# Substitutions in a minibinder against a Branchiibius DUF402 domain-containing protein

Target, a DUF402 domain-containing protein from Branchiibius: MSVNPADFVVGTPVHLNFRKWDDREHWQSDGVLLGEDEYGVWLGFRAGCRHYRPGHSFTASPDHVIAIPRNEGWVGRLYDTPTDDGVRIYVDLSSTTTWTASDNGLVATLIDLDLDVIENGDGYCFIDDEDEFIEHQSLFGYPPEVIARVRADADALLEEVHAHRPPFDDDTTQNWLGTLRSL

Starting minibinder: NETPEERRERFQRNYLAMLMRKDLFAFQDGMSLERVREKFEIKMPDASPSIRERFEEFIRMLEAMR

The predicted pose of the binder on its target:
């Protein structure tokens, strides 16, 4: 049963449930609800949080916040301190997000659609995993309309991230990190 | 200011770090070293010599894990 995150309080536990097109588990992580704005629902993740999938796990180094648009197919991870491999902004292209309730909070479920838009700590912006996106089109049989939308969205996001247009500006990141750190 | 070559090298260093992390997981899941090398050439065809040496160090690390 779909729920509206606006009905939940700041600090509510949120499970971020990435899937692949065939519904196998992709990366899972657990954070907290920070609130909403015109760009969507915002989650917070503290340094040391686990990211896991069958057979693998790692811990995220710095605190970060995640923007989840209400009606767009992407998820944006925003850092005020670059990760160990130099990431400041990491945008996953995805399905739109489905919100459900769990026993102790919220679950955000979405399909990873391969392409990522990345800004590194030096300000370079690029699209990653184009080869995997091509391979998965055949492997999973992505519909042509999904392929076209993901490609168009990645190209548009590259420009928005490069220009630091909201929500990818530093003030937005700092403000939501402030909310996280006040909890 | 940073030269274009220095920017390219810094980008390649950061990107290689991301690639190696993903490929470590794939190798542990059974990806062959041949496929790891193939993916490197697909993703970084213009890698500088220093980047290629760093990648070969990674390959040696994976070989040692067997």
């Amino acid at each position: 049963m779909s729920v509206n995150p606006a009905d939940f309080v700041v600090g509510t536990p949120v499970h971020l449930n990435f899937r692949k097109w065939d519904d196998r588990e992709h990366w899972q992580s657990d954070g907290v609800l920070l609130g909403e704005d015109e760009y969507g629902v915002w989650l917070g993740f503290r340094a040391g949080c686990r990211h896991y999938r069958p057979g693998h796990s790692f811990t995220a180094s710095p605190d970060h916040v995640i923007a989840i648009p209400r009606n767009e197919g992407w998820v944006g991870r925003l850092y005020d301190t670059p990760t160990d491999d130099g990431v400041r902004i990491y945008v996953d292209l995805s399905s739109t997000t489905t919100w459900t309730a769990s026993d102790n909070g919220l679950v955000a479920t979405l399909i990873d659609l391969d392409l990522d838009v990345i800004e590194n700590g030096d300000g370079y912006c690029f699209i990653d995993d184009e080869d995997e996106f091509i391979e998965h089109q055949s492997l999973f049989g992505y519909p042509p309309e999904v392929i076209a939308r993901v490609r168009a969205d990645a190209d548009a996001l590259l420009e928005e991230v490069h220009a630091h247009r909201p929500p990818f500006d530093d003030d937005t990141t700092q403000n939501w990190l402030g909310t996280l750190r006040s909890l | 200011n940073e030269t274009p070559e220095e920017r390219r090298e810094r980008f390649q260093r950061n990107y290689l770090a991301m690639l190696m992390r993903k490929d470590l997981f794939a190798f542990q899941d059974g990806m062959s070293l041949e496929r790891v090398r193939e993916k490197f050439e697909i993703k970084m065809p213009d890698a500088s010599p220093s980047i290629r040496e760093r990648f070969e160090e990674f390959i040696r690390m994976l070989e040692a894990m067997r």

All structures and effects on binding described here were computed, not measured, and reflect how a predictive model judged each interface.

## Round 1: p.Asn14Asp

The p.Asn14Asp variant ranked higher than the starting binder and became the working design. Asn14, in the binder's first helix, had donated or accepted a hydrogen bond with target Asp122, whereas Asp14 rested against target Asp85 in another loop. Placing a carboxylate near an acidic residue would not usually help, so the contacts did not explain the gain.

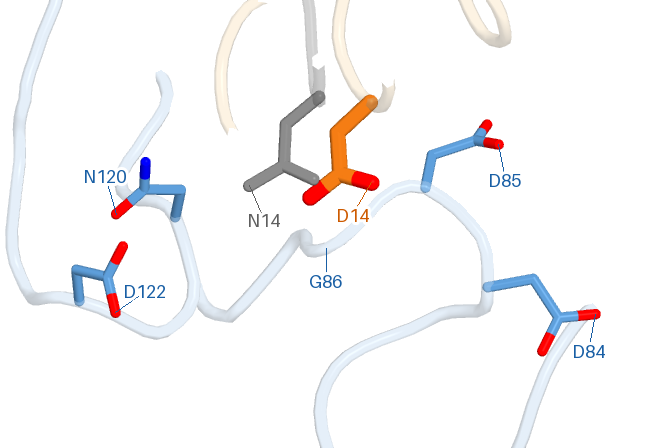
Binder p.Asn14Asp near target Asp85 and Asp122, with the old side chain in gray, the new one in orange and target residues in blue. Each close-up shows one of several predicted models, with close polar atoms joined by dashes; some don't hold up in repeat predictions, and the text doesn't count them.

## Round 2: p.Lys43Phe

Predicted binding was much weaker with p.Lys43Phe, and the substitution was dropped. Lys43, in the binder's second helix, had formed salt bridges with target Asp129, Asp131 and Glu132. The variant could not be placed on the target with confidence. An uncharged aromatic ring was probably a poor partner for these clustered carboxylates.

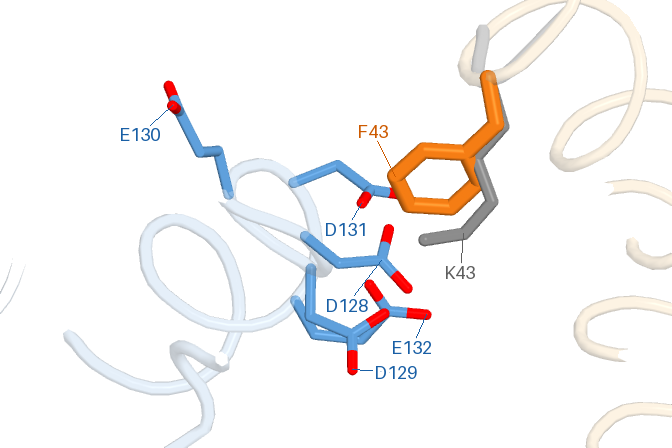
Binder p.Lys43Phe, overlaid on the earlier design's pose, beside target Asp129, Asp131 and Glu132.

## Round 3: p.Tyr15Leu

The calculation strongly disfavored p.Tyr15Leu, which was not kept. In the binder's first helix, Tyr15 had lain against target Phe126 and Asp128 and hydrogen-bonded to the latter. Leu15, shorter and without a hydroxyl, reached only Phe126.

Binder Phe11, Lys39 and Ile42 also lost contacts, with target Phe126, Glu132 and Asp131 respectively. New contacts from binder Asp14, Met18 and Lys22 evidently did not compensate. Tyrosine probably suited the site because it could serve both an aromatic and an acidic neighbor.

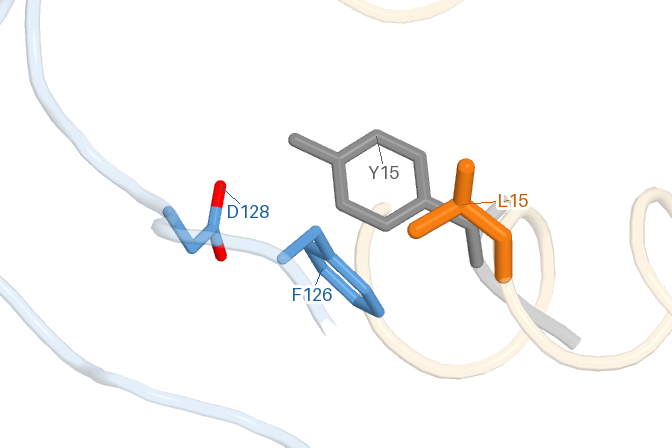
Binder p.Tyr15Leu with target Phe126 and Asp128.

## Round 4: p.Phe11Leu/p.Ile42Gln

Together, p.Phe11Leu/p.Ile42Gln ranked lower than the working design, and neither was retained. Phe11, in the binder's first helix, had packed against target Tyr124 and Phe126, but Leu11 touched Asp122 instead. In the second helix, Gln42 only grazed target Asp131, against which Ile42 had rested.

Binder Lys39 and Lys43 lost their salt bridges to target Glu132, while binder Arg7 and Lys22 gained bridges to target Asp122 and Asp116. Loss of aromatic packing was a plausible cause of the decline, although the effects of the substitutions could not be separated.

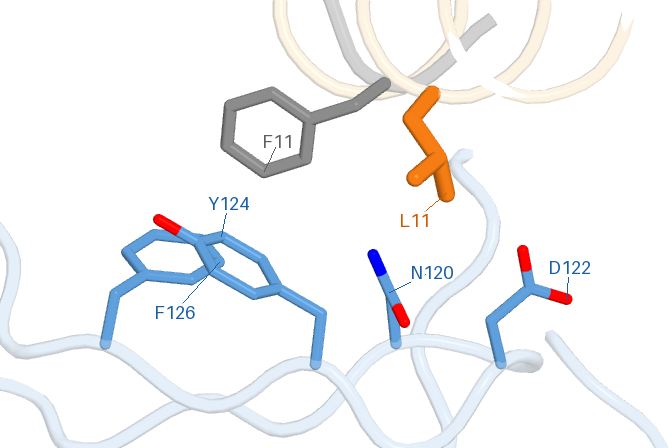
Binder p.Phe11Leu with target Asp122, Tyr124 and Phe126.

## Round 5: p.Asp29Asn

The p.Asp29Asn substitution was predicted to impair binding severely and was discarded. Asp29, at the far end of the binder's first helix, had formed a salt bridge with target Arg53 and had both hydrogen-bonded to and leaned on target His56. No reliable binding geometry emerged for the variant. Because asparagine has nearly the shape of aspartate but no charge, the result suggested that the negative charge facing Arg53 was important.

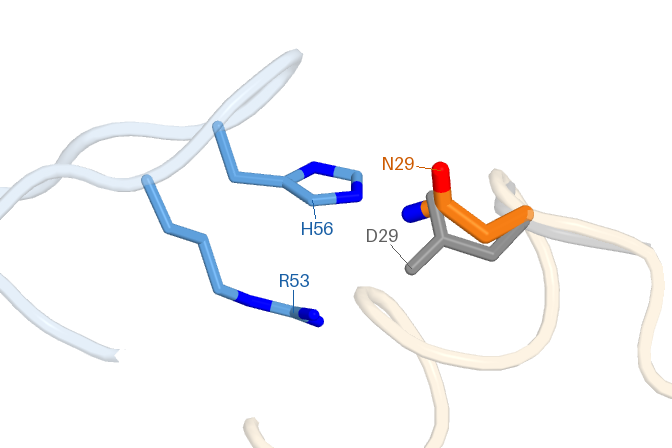
Binder p.Asp29Asn, superposed on the earlier design's pose, with target Arg53 and His56.

## Round 6: p.Gln28Asn

With p.Gln28Asn, predicted binding was weaker, so glutamine stayed. In the working design, Gln28 of the binder's first helix touched target His56 and hydrogen-bonded to it. Asn28 kept the contact but not the bond, presumably because a side chain shorter by one methylene could not position its amide as well.

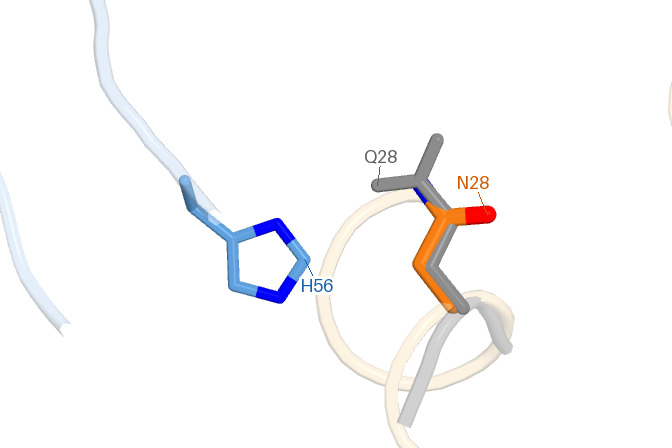
Binder p.Gln28Asn next to target His56.

## Round 7: p.Ala17Lys

The calculation favored p.Ala17Lys, and it joined p.Asn14Asp in the working design. Ala17, midway along the binder's first helix, had scarcely reached target Asp85. Lys17 lay against that residue and hydrogen-bonded to the backbone of target Asp84, while binder Asp14 gained a contact with target Gly86. A long, positively charged side chain probably suited this acidic loop by spanning a gap that alanine had left open, even though no salt bridge formed.

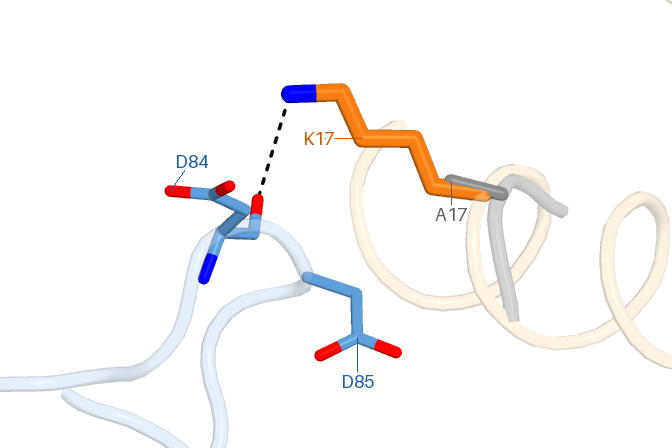
Binder p.Ala17Lys with target Asp84 and Asp85.

## Round 8: p.Lys43Arg

The p.Lys43Arg variant ranked lower and was set aside. In the working design, binder Lys43 now bridged to target Asp128 as well as Asp129, Asp131 and Glu132. Arg43 paired with Asp129 and Asp131 alone. Binder Lys39 also lost its bridge to target Glu132, and binder Lys17 its bond to the target Asp84 backbone.

Keeping the positive charge cost less than phenylalanine had. Still, the broad, flat guanidinium group seemed to fit among these carboxylates less well than the compact ammonium group of lysine.

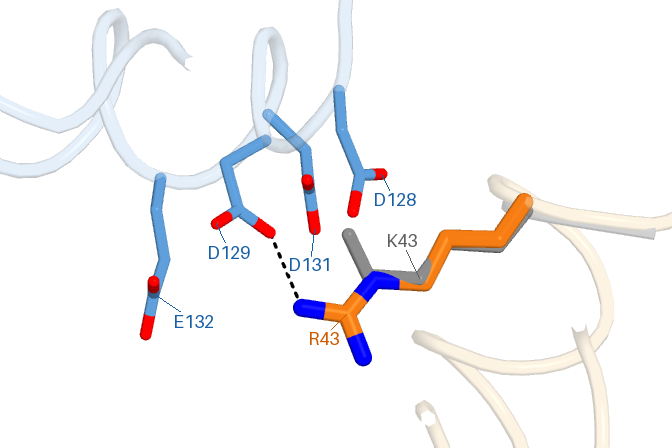
Binder p.Lys43Arg with target Asp128, Asp129, Asp131 and Glu132.

## Round 9: p.Met18Ile

Predicted binding weakened with p.Met18Ile, and the working design was unchanged. From the middle of the binder's first helix, Met18 had contacted target Asp85 and Ile118. Ile18 kept Asp85 but exchanged Ile118 for target Val87. Both side chains are hydrophobic, so shape was the likelier explanation: flexible, unbranched methionine could extend to Ile118, whereas the shorter, β-branched isoleucine did not.

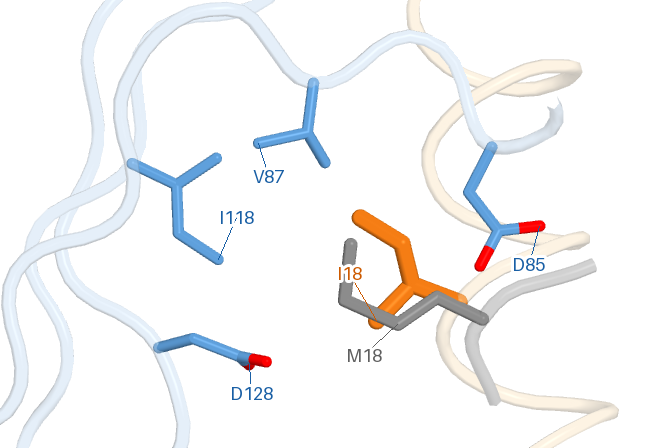
Binder p.Met18Ile with target Asp85, Val87 and Ile118.

## Round 10: p.Phe25Gln

The p.Phe25Gln substitution was predicted to be highly deleterious and was not carried forward. Phe25, late in the binder's first helix, had nestled against target Trp27, His56 and Phe58, with a backbone hydrogen bond to His56. Gln25 still touched Trp27 and His56 but lost both Phe58 and the hydrogen bond. A polar amide was probably unable to replace a ring in this aromatic cluster.

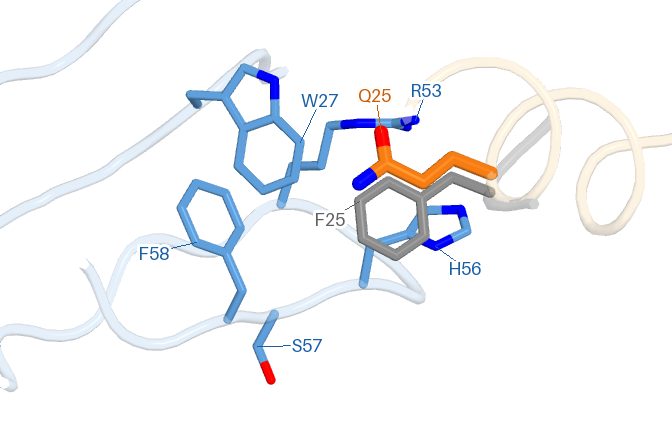
Binder p.Phe25Gln with target Trp27, His56 and Phe58.

## Round 11: p.Phe11Ala/p.Asp29Glu

The combination p.Phe11Ala/p.Asp29Glu was disfavored by the calculation, and both substitutions were dropped. Binder Ala11 gave up the packing against target Tyr124 and Phe126 and merely brushed Asn120 and Asp122. Binder Glu29 preserved the salt bridge to target Arg53 and the hydrogen bond to His56, but no longer lay against the histidine. Binder Lys17 lost its contacts with target Asp84 and Asp85, and binder Phe25 its backbone bond to target His56.

Neither substitution could be held responsible alone. The decline was smaller than with p.Asp29Asn, however, which was consistent with a need for negative charge at binder position 29.

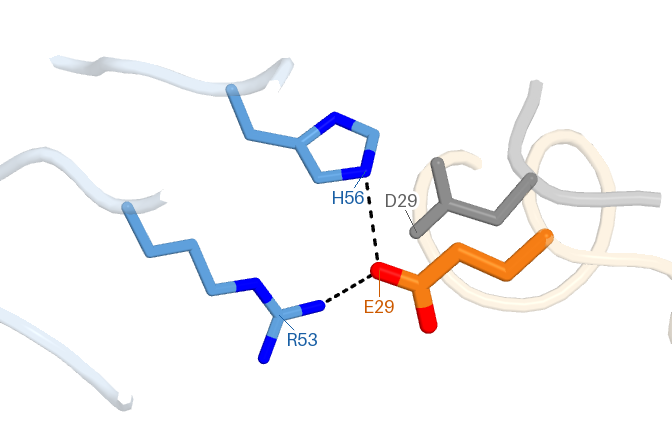
Binder p.Asp29Glu with target Arg53 and His56.

## Round 12: p.Asp14Asn

Restoring the original residue through p.Asp14Asn was predicted to impair binding, so aspartate remained. Binder Asp14 had touched target Asp85 and Gly86, while Asn14 touched only Asp85, and binder Lys43 lost its bridge to target Asp128. The result agreed with round 1, now with Lys17 present. The carboxylate may have helped to organize nearby basic side chains on the binder's own helix, but the contacts did not establish this.

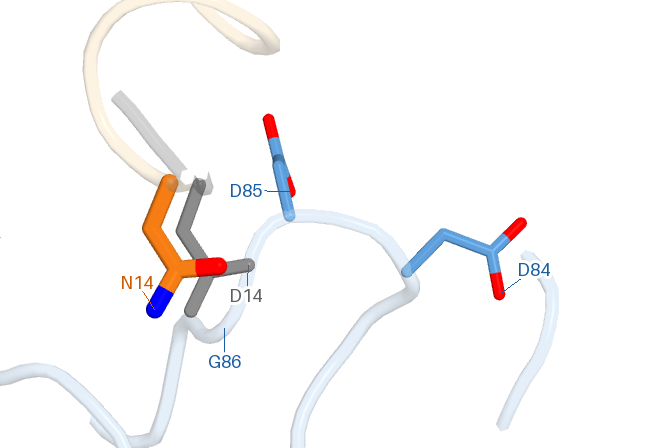
Binder p.Asp14Asn with target Asp84, Asp85 and Gly86.

## Round 13: p.Tyr15Leu

Applied to the working design containing Lys17, p.Tyr15Leu ranked far lower and was again discarded. As before, binder Leu15 kept target Phe126 but lost both the contact and the hydrogen bond with Asp128. Binder Lys43 lost its bridges to target Asp131 and Glu132, and binder Lys17 its bond to the target Asp84 backbone, while binder Phe11, Met18 and Lys22 made new contacts. The surrounding losses differed from those in round 3, which pointed to the missing link with target Asp128 as a common cause.

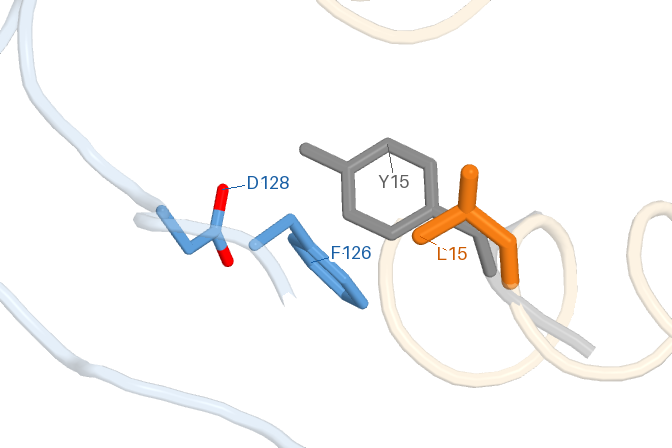
Binder p.Tyr15Leu beside target Phe126 and Asp128.

## Round 14: p.Lys43Tyr

Predicted binding fell sharply with p.Lys43Tyr, and lysine was retained. Binder Tyr43 rested on target Asp131 and hydrogen-bonded to it and to the backbone of Glu130 and Asp131, but the salt bridges of Lys43 were gone. Binder Arg35 gained a bridge to target Asp131, while binder Ile42 lost contact with it. Neutral hydrogen bonds apparently could not replace a positive charge here, in keeping with the phenylalanine and arginine results.

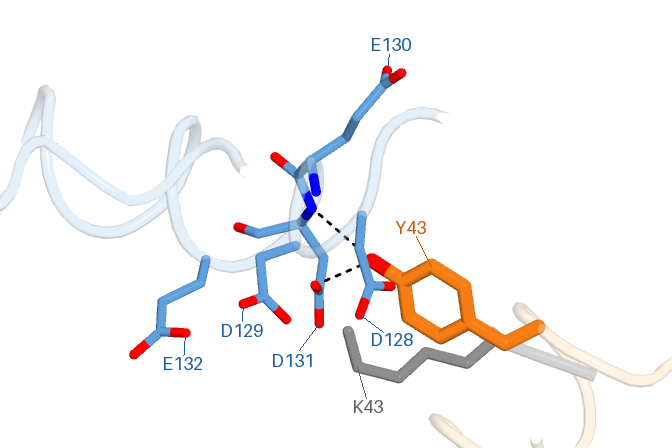
Binder p.Lys43Tyr with target residues Asp128 through Glu132.

## Round 15: p.Met20Gln/p.Asp23Leu

The pair p.Met20Gln/p.Asp23Leu was predicted to be beneficial, and both entered the working design. These positions in the binder's first helix made no persistent contact with the target before or after substitution. Elsewhere, binder Lys39 gained a salt bridge to target Glu135, and binder Lys43 lost its bridge to target Asp128.

The contacts offered no clear explanation, and neither substitution was tested alone. Removing a negative charge might have helped against an acidic surface, or the pair might have stabilized the binder's helix.

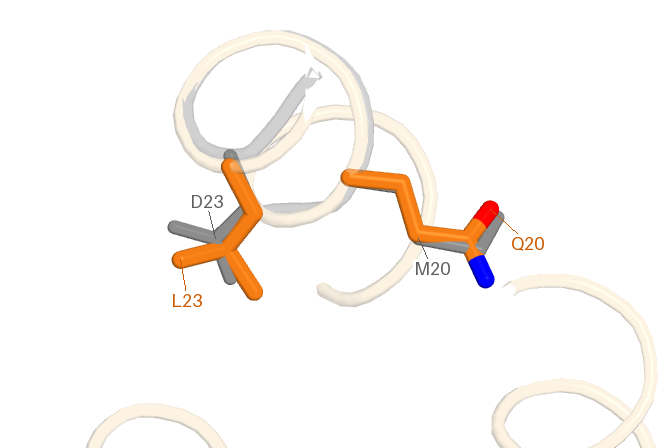
Binder p.Met20Gln/p.Asp23Leu, with no target residue near enough to be drawn.

## The final design

The best design carried p.Asn14Asp/p.Ala17Lys/p.Met20Gln/p.Asp23Leu. It ranked far higher than the starting binder, and its interface was predicted with confidence.

Final sequence: NETPEERRERFQRDYLKMLQRKLLFAFQDGMSLERVREKFEIKMPDASPSIRERFEEFIRMLEAMR

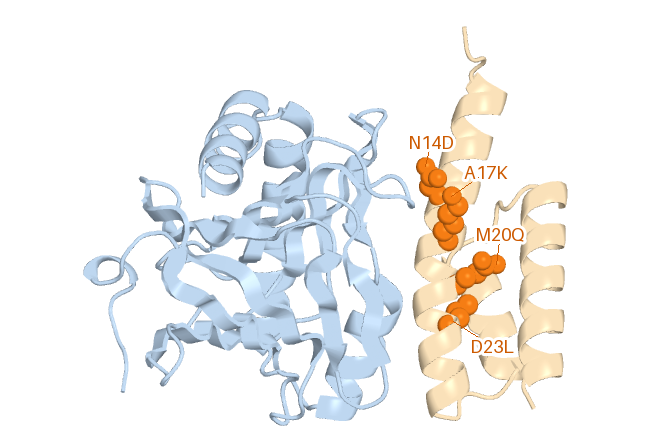
The final complex, with the target in pale blue, the binder in pale orange and side chains that differ from the start as orange spheres.

## What the predictions favored for this target

The predictions favored a binder that matched the target's aromatic patches with rings and its acidic clusters with positive charge. The largest losses followed substitution at binder positions 15, 25, 29 and 43. These called for tyrosine spanning target Phe126 and Asp128; phenylalanine among target Trp27, His56 and Phe58; a carboxylate facing target Arg53; and lysine amid target Asp129, Asp131 and Glu132.

Reach appeared to matter at supporting positions, where the calculation preferred binder Lys17 at the target's Asp84–Asp85 loop, Met18 extending to target Ile118, and Gln28 bonding to target His56. It also preferred binder Asp14 and the Gln20/Leu23 pair, for less evident reasons. Binder Phe11, against target Tyr124 and Phe126, seemed worth keeping, although it was only changed alongside other residues.

The predictions argued most strongly against removing the charge at binder position 29 or 43, or the ring at 15 or 25. Even conservative exchanges were disfavored when they altered length or shape, as with arginine at binder position 43, isoleucine at 18 and asparagine at 28.